# Minibinder design against a Streptomycetaceae permease

The target was a permease from Streptomycetaceae, possibly a single domain of it.

Target sequence: MEDPGPRAVYLLFSEPTRPFGDDPTLDFLVKARGQWVAIETLVRTWDGDGLDTFLSSLAEDFRGWEGSRAWRSLERDLTLSAEHRPGGYVQVTWGIHDRPPSEEWHFETTTVHAAGEEMRNLAAEFRTFLTSTVE

Starting binder sequence: GISIYEYKDGSIEIIFDLGGGESARLYLNGNLKPLTVEENIQKIFQYIKQLIQVVKNAKNPDIETKKEIIRLAFTIVRYYESLIKAIKEKLKQ

Structure prediction before any mutation:
Amino acid sequence: MEDPGPRAVYLLFSEPTRPFGDDPTLDFLVKARGQWVAIETLVRTWDGDGLDTFLSSLAEDFRGWEGSRAWRSLERDLTLSAEHRPGGYVQVTWGIHDRPPSEEWHFETTTVHAAGEEMRNLAAEFRTFLTSTVE
Amino acid sequence: GISIYEYKDGSIEIIFDLGGGESARLYLNGNLKPLTVEENIQKIFQYIKQLIQVVKNAKNPDIETKKEIIRLAFTIVRYYESLIKAIKEKLKQ
């Protein structure tokens, strides 16, 4: 996901790989970039842990839900928390976490998406990304 | 703007105000000491015990249980790598 603003903080997802070959383990890089921040971590999932399906489910519930809906990767190095806001928007908080043993930091950024269409487009982008892995 | 908060436990929160209701935050833990050899060993035993319990209770594991088993195994490997680093550091004396 990219933010076109030159000084905004944005997340870049890249380099999906299967480190163990024909195995459910799917890794990808997540970079948080901005004027004052540069963070990079490797996210490890079990076949993407249904990130695209989670996002699709948010799009399907465009009318809203109560509280937050959460998703996390296998090792919890990537997390999402989503809340539906008045006016037809979904606020997604993306977390990237320094995993054990160091656990020295974590980073959160919040993005806002129009419910329905924007969430559906985001889900489709992740479905493409998660299925683009080649070794 | 940027706001910086230091908490009683020594942790630091840095808030990047992005406008439009969007924000970004970086959290730094207050206790940033590398784990000692003993601490790594204790963590490895802790996670091995958890793994044994999950395996004992999982006669027909569903996908979520399989994920938990694999997650615990990866965690153990990461602490084993950390243990090796701690041992190497101690042997440099």

All structures and changes in binding were computed, and none was checked by experiment.

Trial 1. For the K67Q and R78L variant, predicted affinity declined sharply from that of the parent sequence (the best design so far, here the starting binder). In the binder's second helix, Lys67 had formed a salt bridge with target Asp49, and Arg78 another with target Glu75, despite lying near the target's positive Arg44 and Arg99. The variant had no reliable docked arrangement. Losing these charge pairs may have been responsible, but the edits were not tested separately.

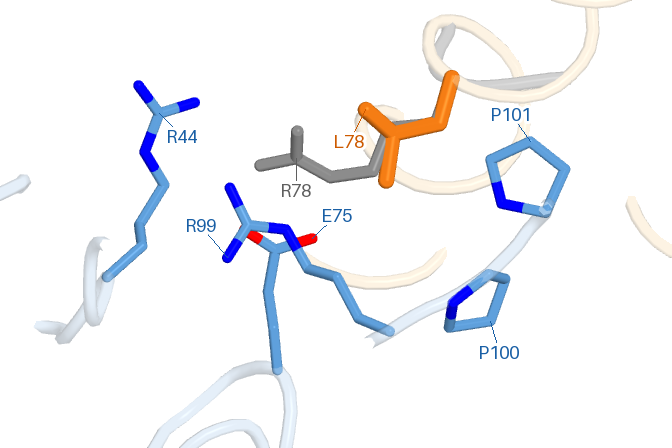
R78L, overlaid on the earlier pose near target Arg44, Glu75 and Arg99, with the old side chain gray, the new one orange and target residues blue. These views use one predicted model apiece and draw its polar contacts as dashes; the text counts only contacts that most of the models share.

Trial 2. In the modelled complex, the E22K and I70V variant bound about as favorably as the parent sequence. Glu22, on the binder's third strand, had touched target Thr111 and lain near the similarly charged Asp3. Lysine removed that repulsion but found no lasting partner, and neighboring Ser23 lost its hydrogen bonds to the target. In the second helix, the smaller Val70 still reached target Trp46. Neither edit was kept.

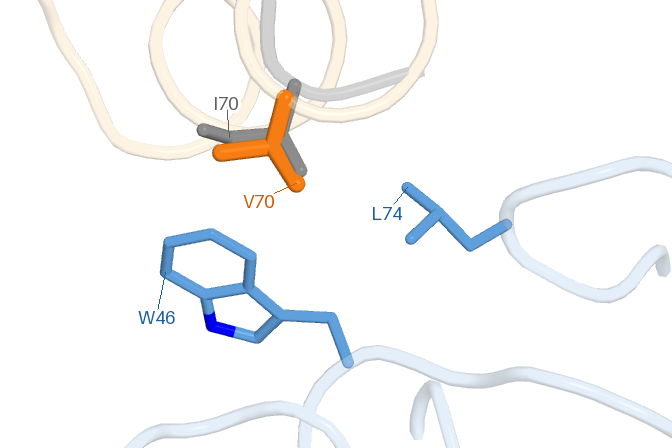
I70V beside target Trp46 and Leu74.

Trial 3. With the binder carrying E22Q, its computed affinity held roughly steady. The neutral glutamine hydrogen-bonded to target Thr109 and to the backbone of Val9 and Thr110, while binder Ala24 lost contact with Val9 and Thr109. These changes may have offset each other, and Glu22 stayed.

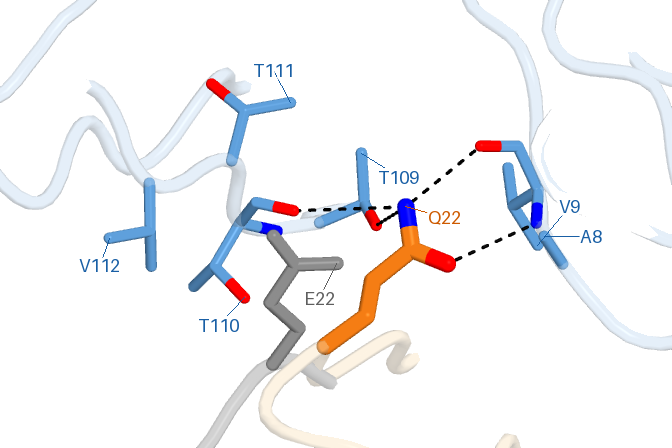
E22Q near target Val9, Thr109 and Thr110.

Trial 4. With L35F, the binder was expected to bind about as tightly as before. Leu35, in a binder loop, only grazed target Pro101, and the larger aromatic ring did no more. The edit was set aside.

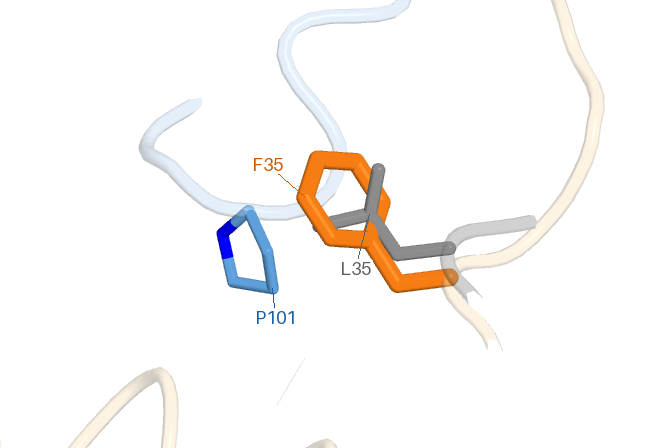
L35F near target Pro101.

Trial 5. In the S23E and T65D variant, the predicted association was about as strong as in the parent sequence. Binder position 23 bonded to target Thr109 and Thr110 through its backbone, which glutamate could do as well as serine. Position 65, in the second helix, had no stable contact with the target either way. Neither edit was retained.

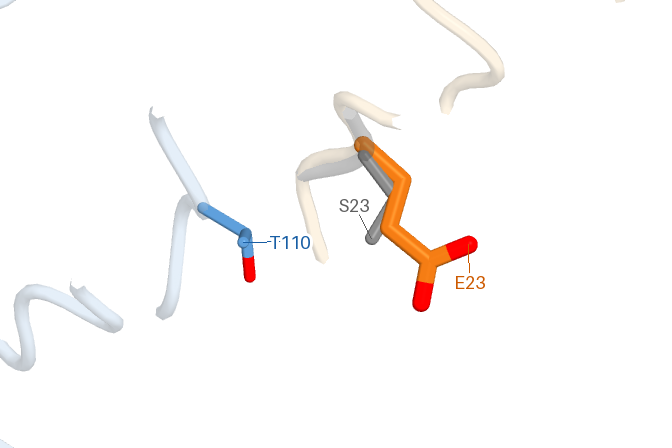
S23E beside target Thr110.

Trial 6. The binder bearing F74L was predicted to hold the target about as well as the parent sequence. Phe74, in the second helix, had nestled among target Phe20, Arg44, Leu74 and Glu75, whereas leucine reached only Glu75. Changes elsewhere, including a backbone hydrogen bond from binder Gly21 to target Gln91, may have compensated. Phe74 remained.

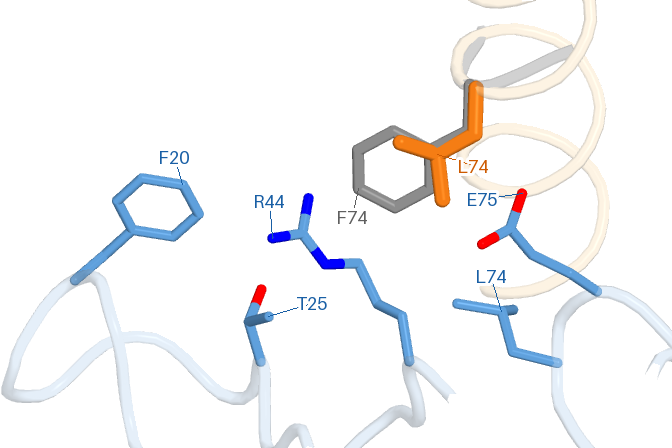
F74L among target Phe20, Arg44, Leu74 and Glu75.

Trial 7. For the T65D and K90Y variant, predicted affinity was essentially unchanged. Both sites lay in the binder's second helix, and neither the old nor the new side chains engaged the target consistently. The parent sequence stood.

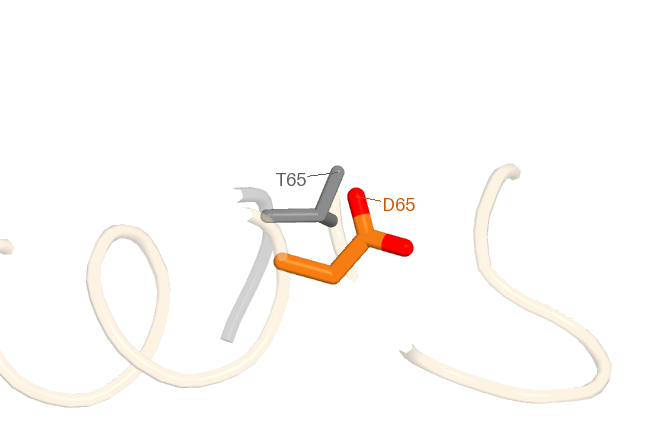
T65D, with no target residue close enough to draw.

Trial 8. In simulation, the L26T and F74K variant bound far less favorably than the parent sequence, and no dependable complex emerged. Leu26, on the binder's third strand, had rested against target Phe107, and threonine offered less nonpolar surface. Lys74 would have put a positive charge near target Arg44, at a site where uncharged leucine had been tolerated. Either edit could have caused the loss, and both were discarded.

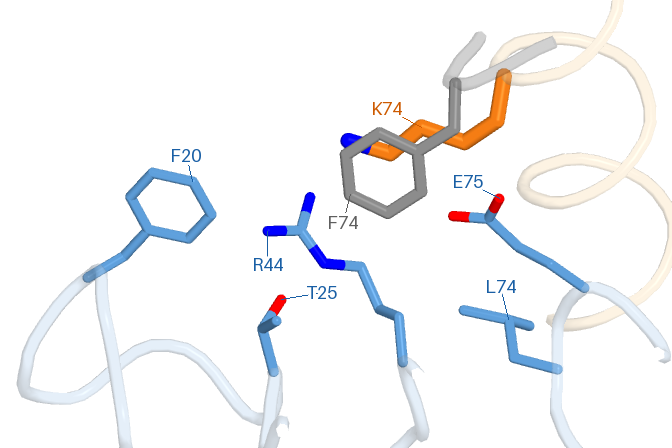
F74K with target Phe20, Arg44, Leu74 and Glu75.

Trial 9. When the binder carried Y27S, its computed affinity stayed about level. Tyr27, on the third strand, had lain against target His106 and Glu108. Serine lost Glu108 but preserved the backbone pairing with His106 and added another hydrogen bond to it, suggesting that the ring was dispensable. The edit was not adopted.

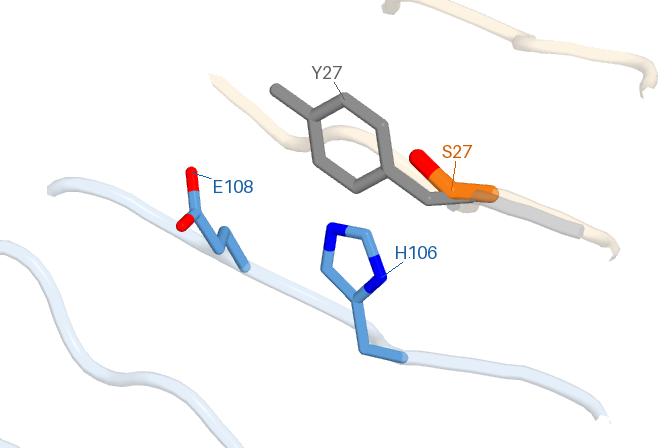
Y27S beside target His106 and Glu108.

Trial 10. With L26I and Y27F, the binder was expected to bind more tightly. Where Leu26 had touched only target Phe107, Ile26 also reached Val37 and Ile39. Phe27 kept its pairing with target His106 but lost Glu108. Isoleucine suits strands and may have filled the hydrophobic patch better, though its contribution was not isolated. The Gly21 bond to target Gln91 also appeared, as it had in trials without a gain. This variant became the parent sequence.

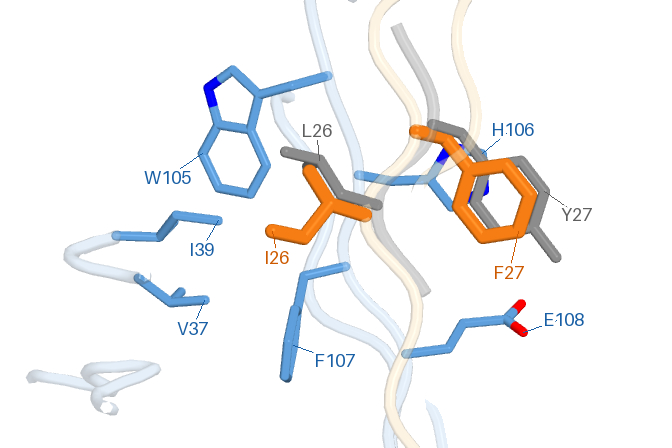
L26I and Y27F against target Val37, Ile39, His106 and Phe107.

Trial 11. In the F16E variant, the predicted association was stronger than in the parent sequence. Phe16, on the binder's second strand, had leaned on target Trp36 and Val37. Glutamate gave up Val37 but stayed against Trp36 and hydrogen-bonded to it, plausibly through the indole NH. Binder Ile14 and Ala24 now met Trp36 too, so removing the bulky ring may have let the tryptophan settle closer. The edit was carried forward.

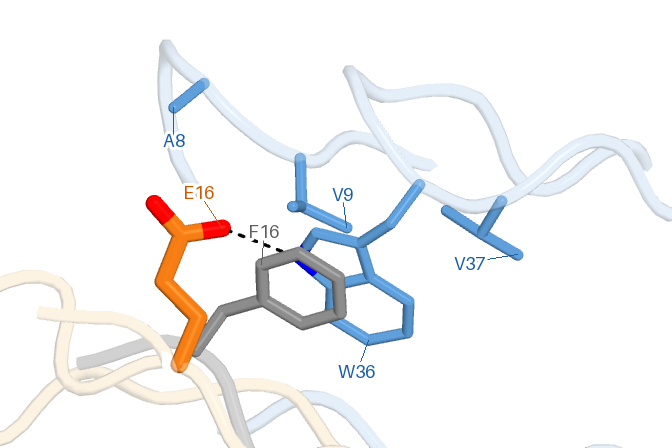
F16E near target Trp36 and Val37.

Trial 12. The binder bearing G21F was predicted to hold the target less well than the parent sequence. Phenylalanine in this binder loop touched target Thr110 but forfeited glycine's backbone hydrogen bond to Gln91. Adjacent Glu22 also lost its contacts with target Thr110, Thr111 and Val112. The loop probably needed glycine's small size or flexibility, and Gly21 stayed.

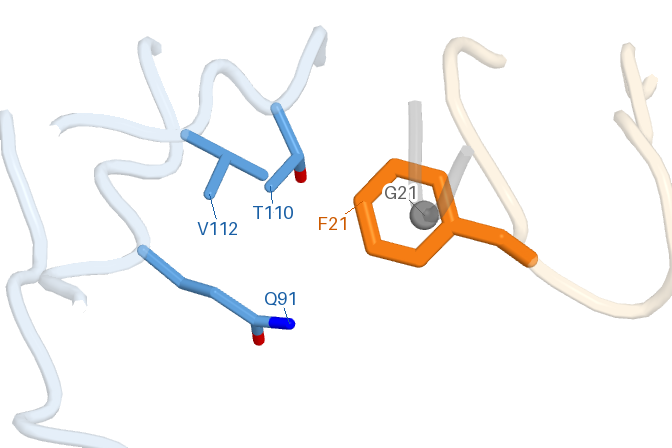
G21F near target Gln91, Thr110 and Val112, with the old binder overlaid on the new pose.

Trial 13. For the L32A and I70L variant, predicted affinity improved. In a binder loop, Leu32 had touched target Glu103, and alanine touched Glu104 instead, while nearby Leu35 came against Pro101. Leu70 met the same target residues as Ile70 had in the parent sequence, Trp46 and Leu74. Less hydrophobic bulk beside the acidic loop, or leucine's preference for helices, may have helped, but the contacts did not settle the cause. Both edits entered the parent sequence.

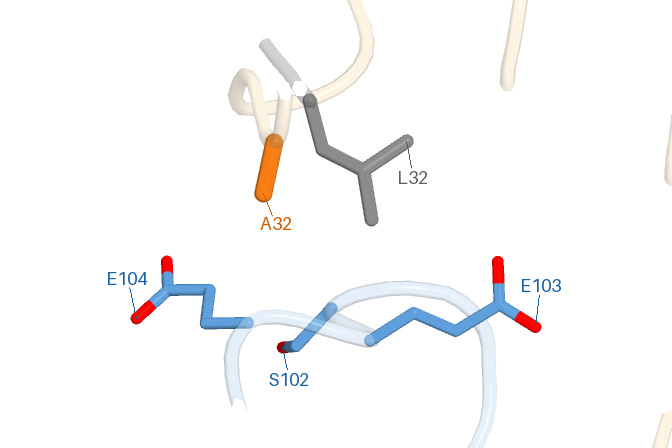
L32A beside target Ser102, Glu103 and Glu104.

Trial 14. In the modelled complex, the I2K and S23A variant bound about as favorably as the parent sequence. On the binder's first strand, Lys2 lay against target Trp36 as isoleucine had, presumably using its aliphatic stem. Ala23 preserved the backbone bonds to target Thr109 and Thr110, again suggesting that this side chain mattered little. Neither edit was kept.

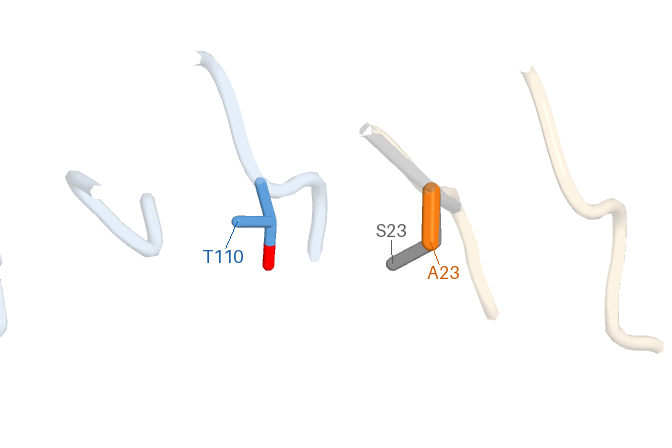
S23A beside target Thr110.

Trial 15. With the binder carrying I2L and G21A, its computed affinity fell steeply. The binder shifted, taking residue 2 from target Trp36 to Thr111 and His113, and binder Ile14 and Glu16 also left Trp36. Ala21 lost the bond to target Gln91 and only brushed Arg7. Since lysine had been tolerated at position 2 and phenylalanine unfavorable at 21, losing glycine was the likelier cause, though unproven. Both edits were dropped.

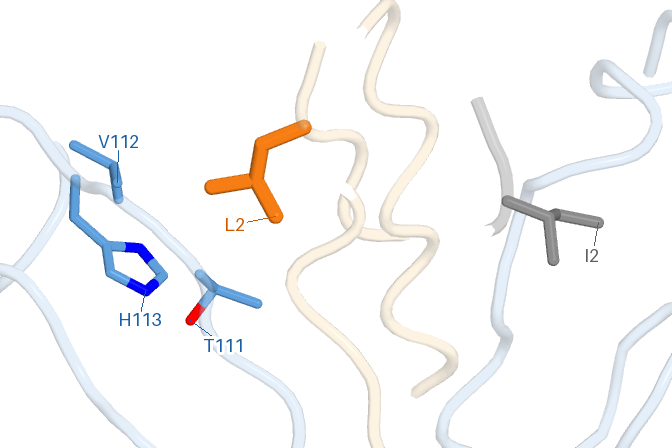
I2L near target Thr111, Val112 and His113, with the old binder overlaid on the new pose.

Trial 16. With I14E and K67R, the binder was expected to bind much less tightly. Arg67 maintained the salt bridge to target Asp49 and the contact with Trp46, and added Leu74. Glu14, on the second strand, lost isoleucine's contact with target Trp36. The binder moved, Ile2 left Trp36, and the hydrogen bonds from Glu16 to Trp36 and Gly21 to Gln91 disappeared. This pointed toward the new charge at position 14, although the edits were not separated. Neither was retained.

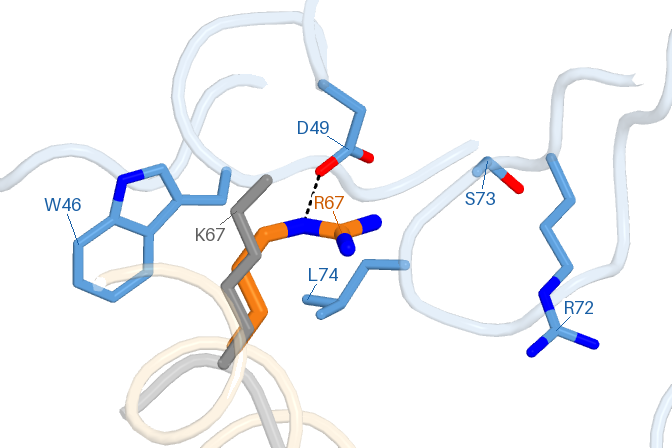
K67R near target Trp46, Asp49 and Leu74.

The best design was the variant from trial 13, carrying F16E, L26I, Y27F, L32A and I70L. It was predicted to bind far better than the starting binder, with a confidently modelled interface.

Final binder sequence: GISIYEYKDGSIEIIEDLGGGESARIFLNGNAKPLTVEENIQKIFQYIKQLIQVVKNAKNPDIETKKEILRLAFTIVRYYESLIKAIKEKLKQ

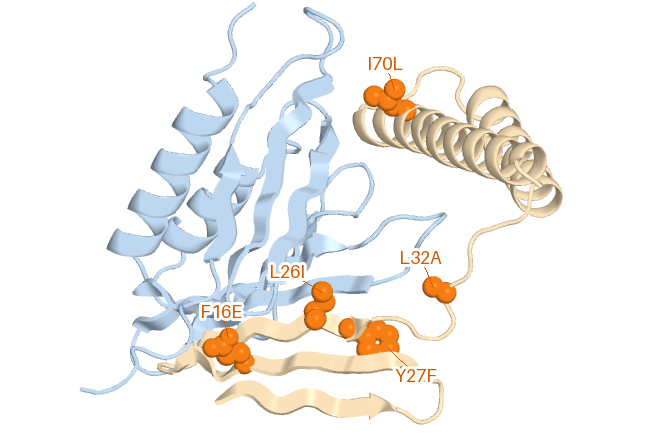
The final complex, with the target pale blue, the binder pale orange and side chains that differ from the start as orange spheres.

Overall, the predictions favored a binder whose third strand paired with the target's His106 to Thr110 segment, extended by binder Asn29 bonding to Glu103 and Glu104. Side chains at binder positions 22, 23 and 27 were flexible choices. Around target Trp36 and Phe107, the favored arrangement was hydrophobic Ile14 and Ile26 with a hydrogen-bonding Glu16, the only single edit predicted to help. Glycine was preferred at 21, and alanine at 32 was favored together with leucine at 70.

On the binder's second helix, the predictions favored an aliphatic residue at 70 against target Trp46, phenylalanine or leucine at 74, and positive residues at 67 and 78 facing target Asp49 and Glu75. They argued against replacing Gly21. On the evidence of paired edits only, they also disfavored a negative charge at 14, polar residues at 26 and 74 together, and removing both salt bridges.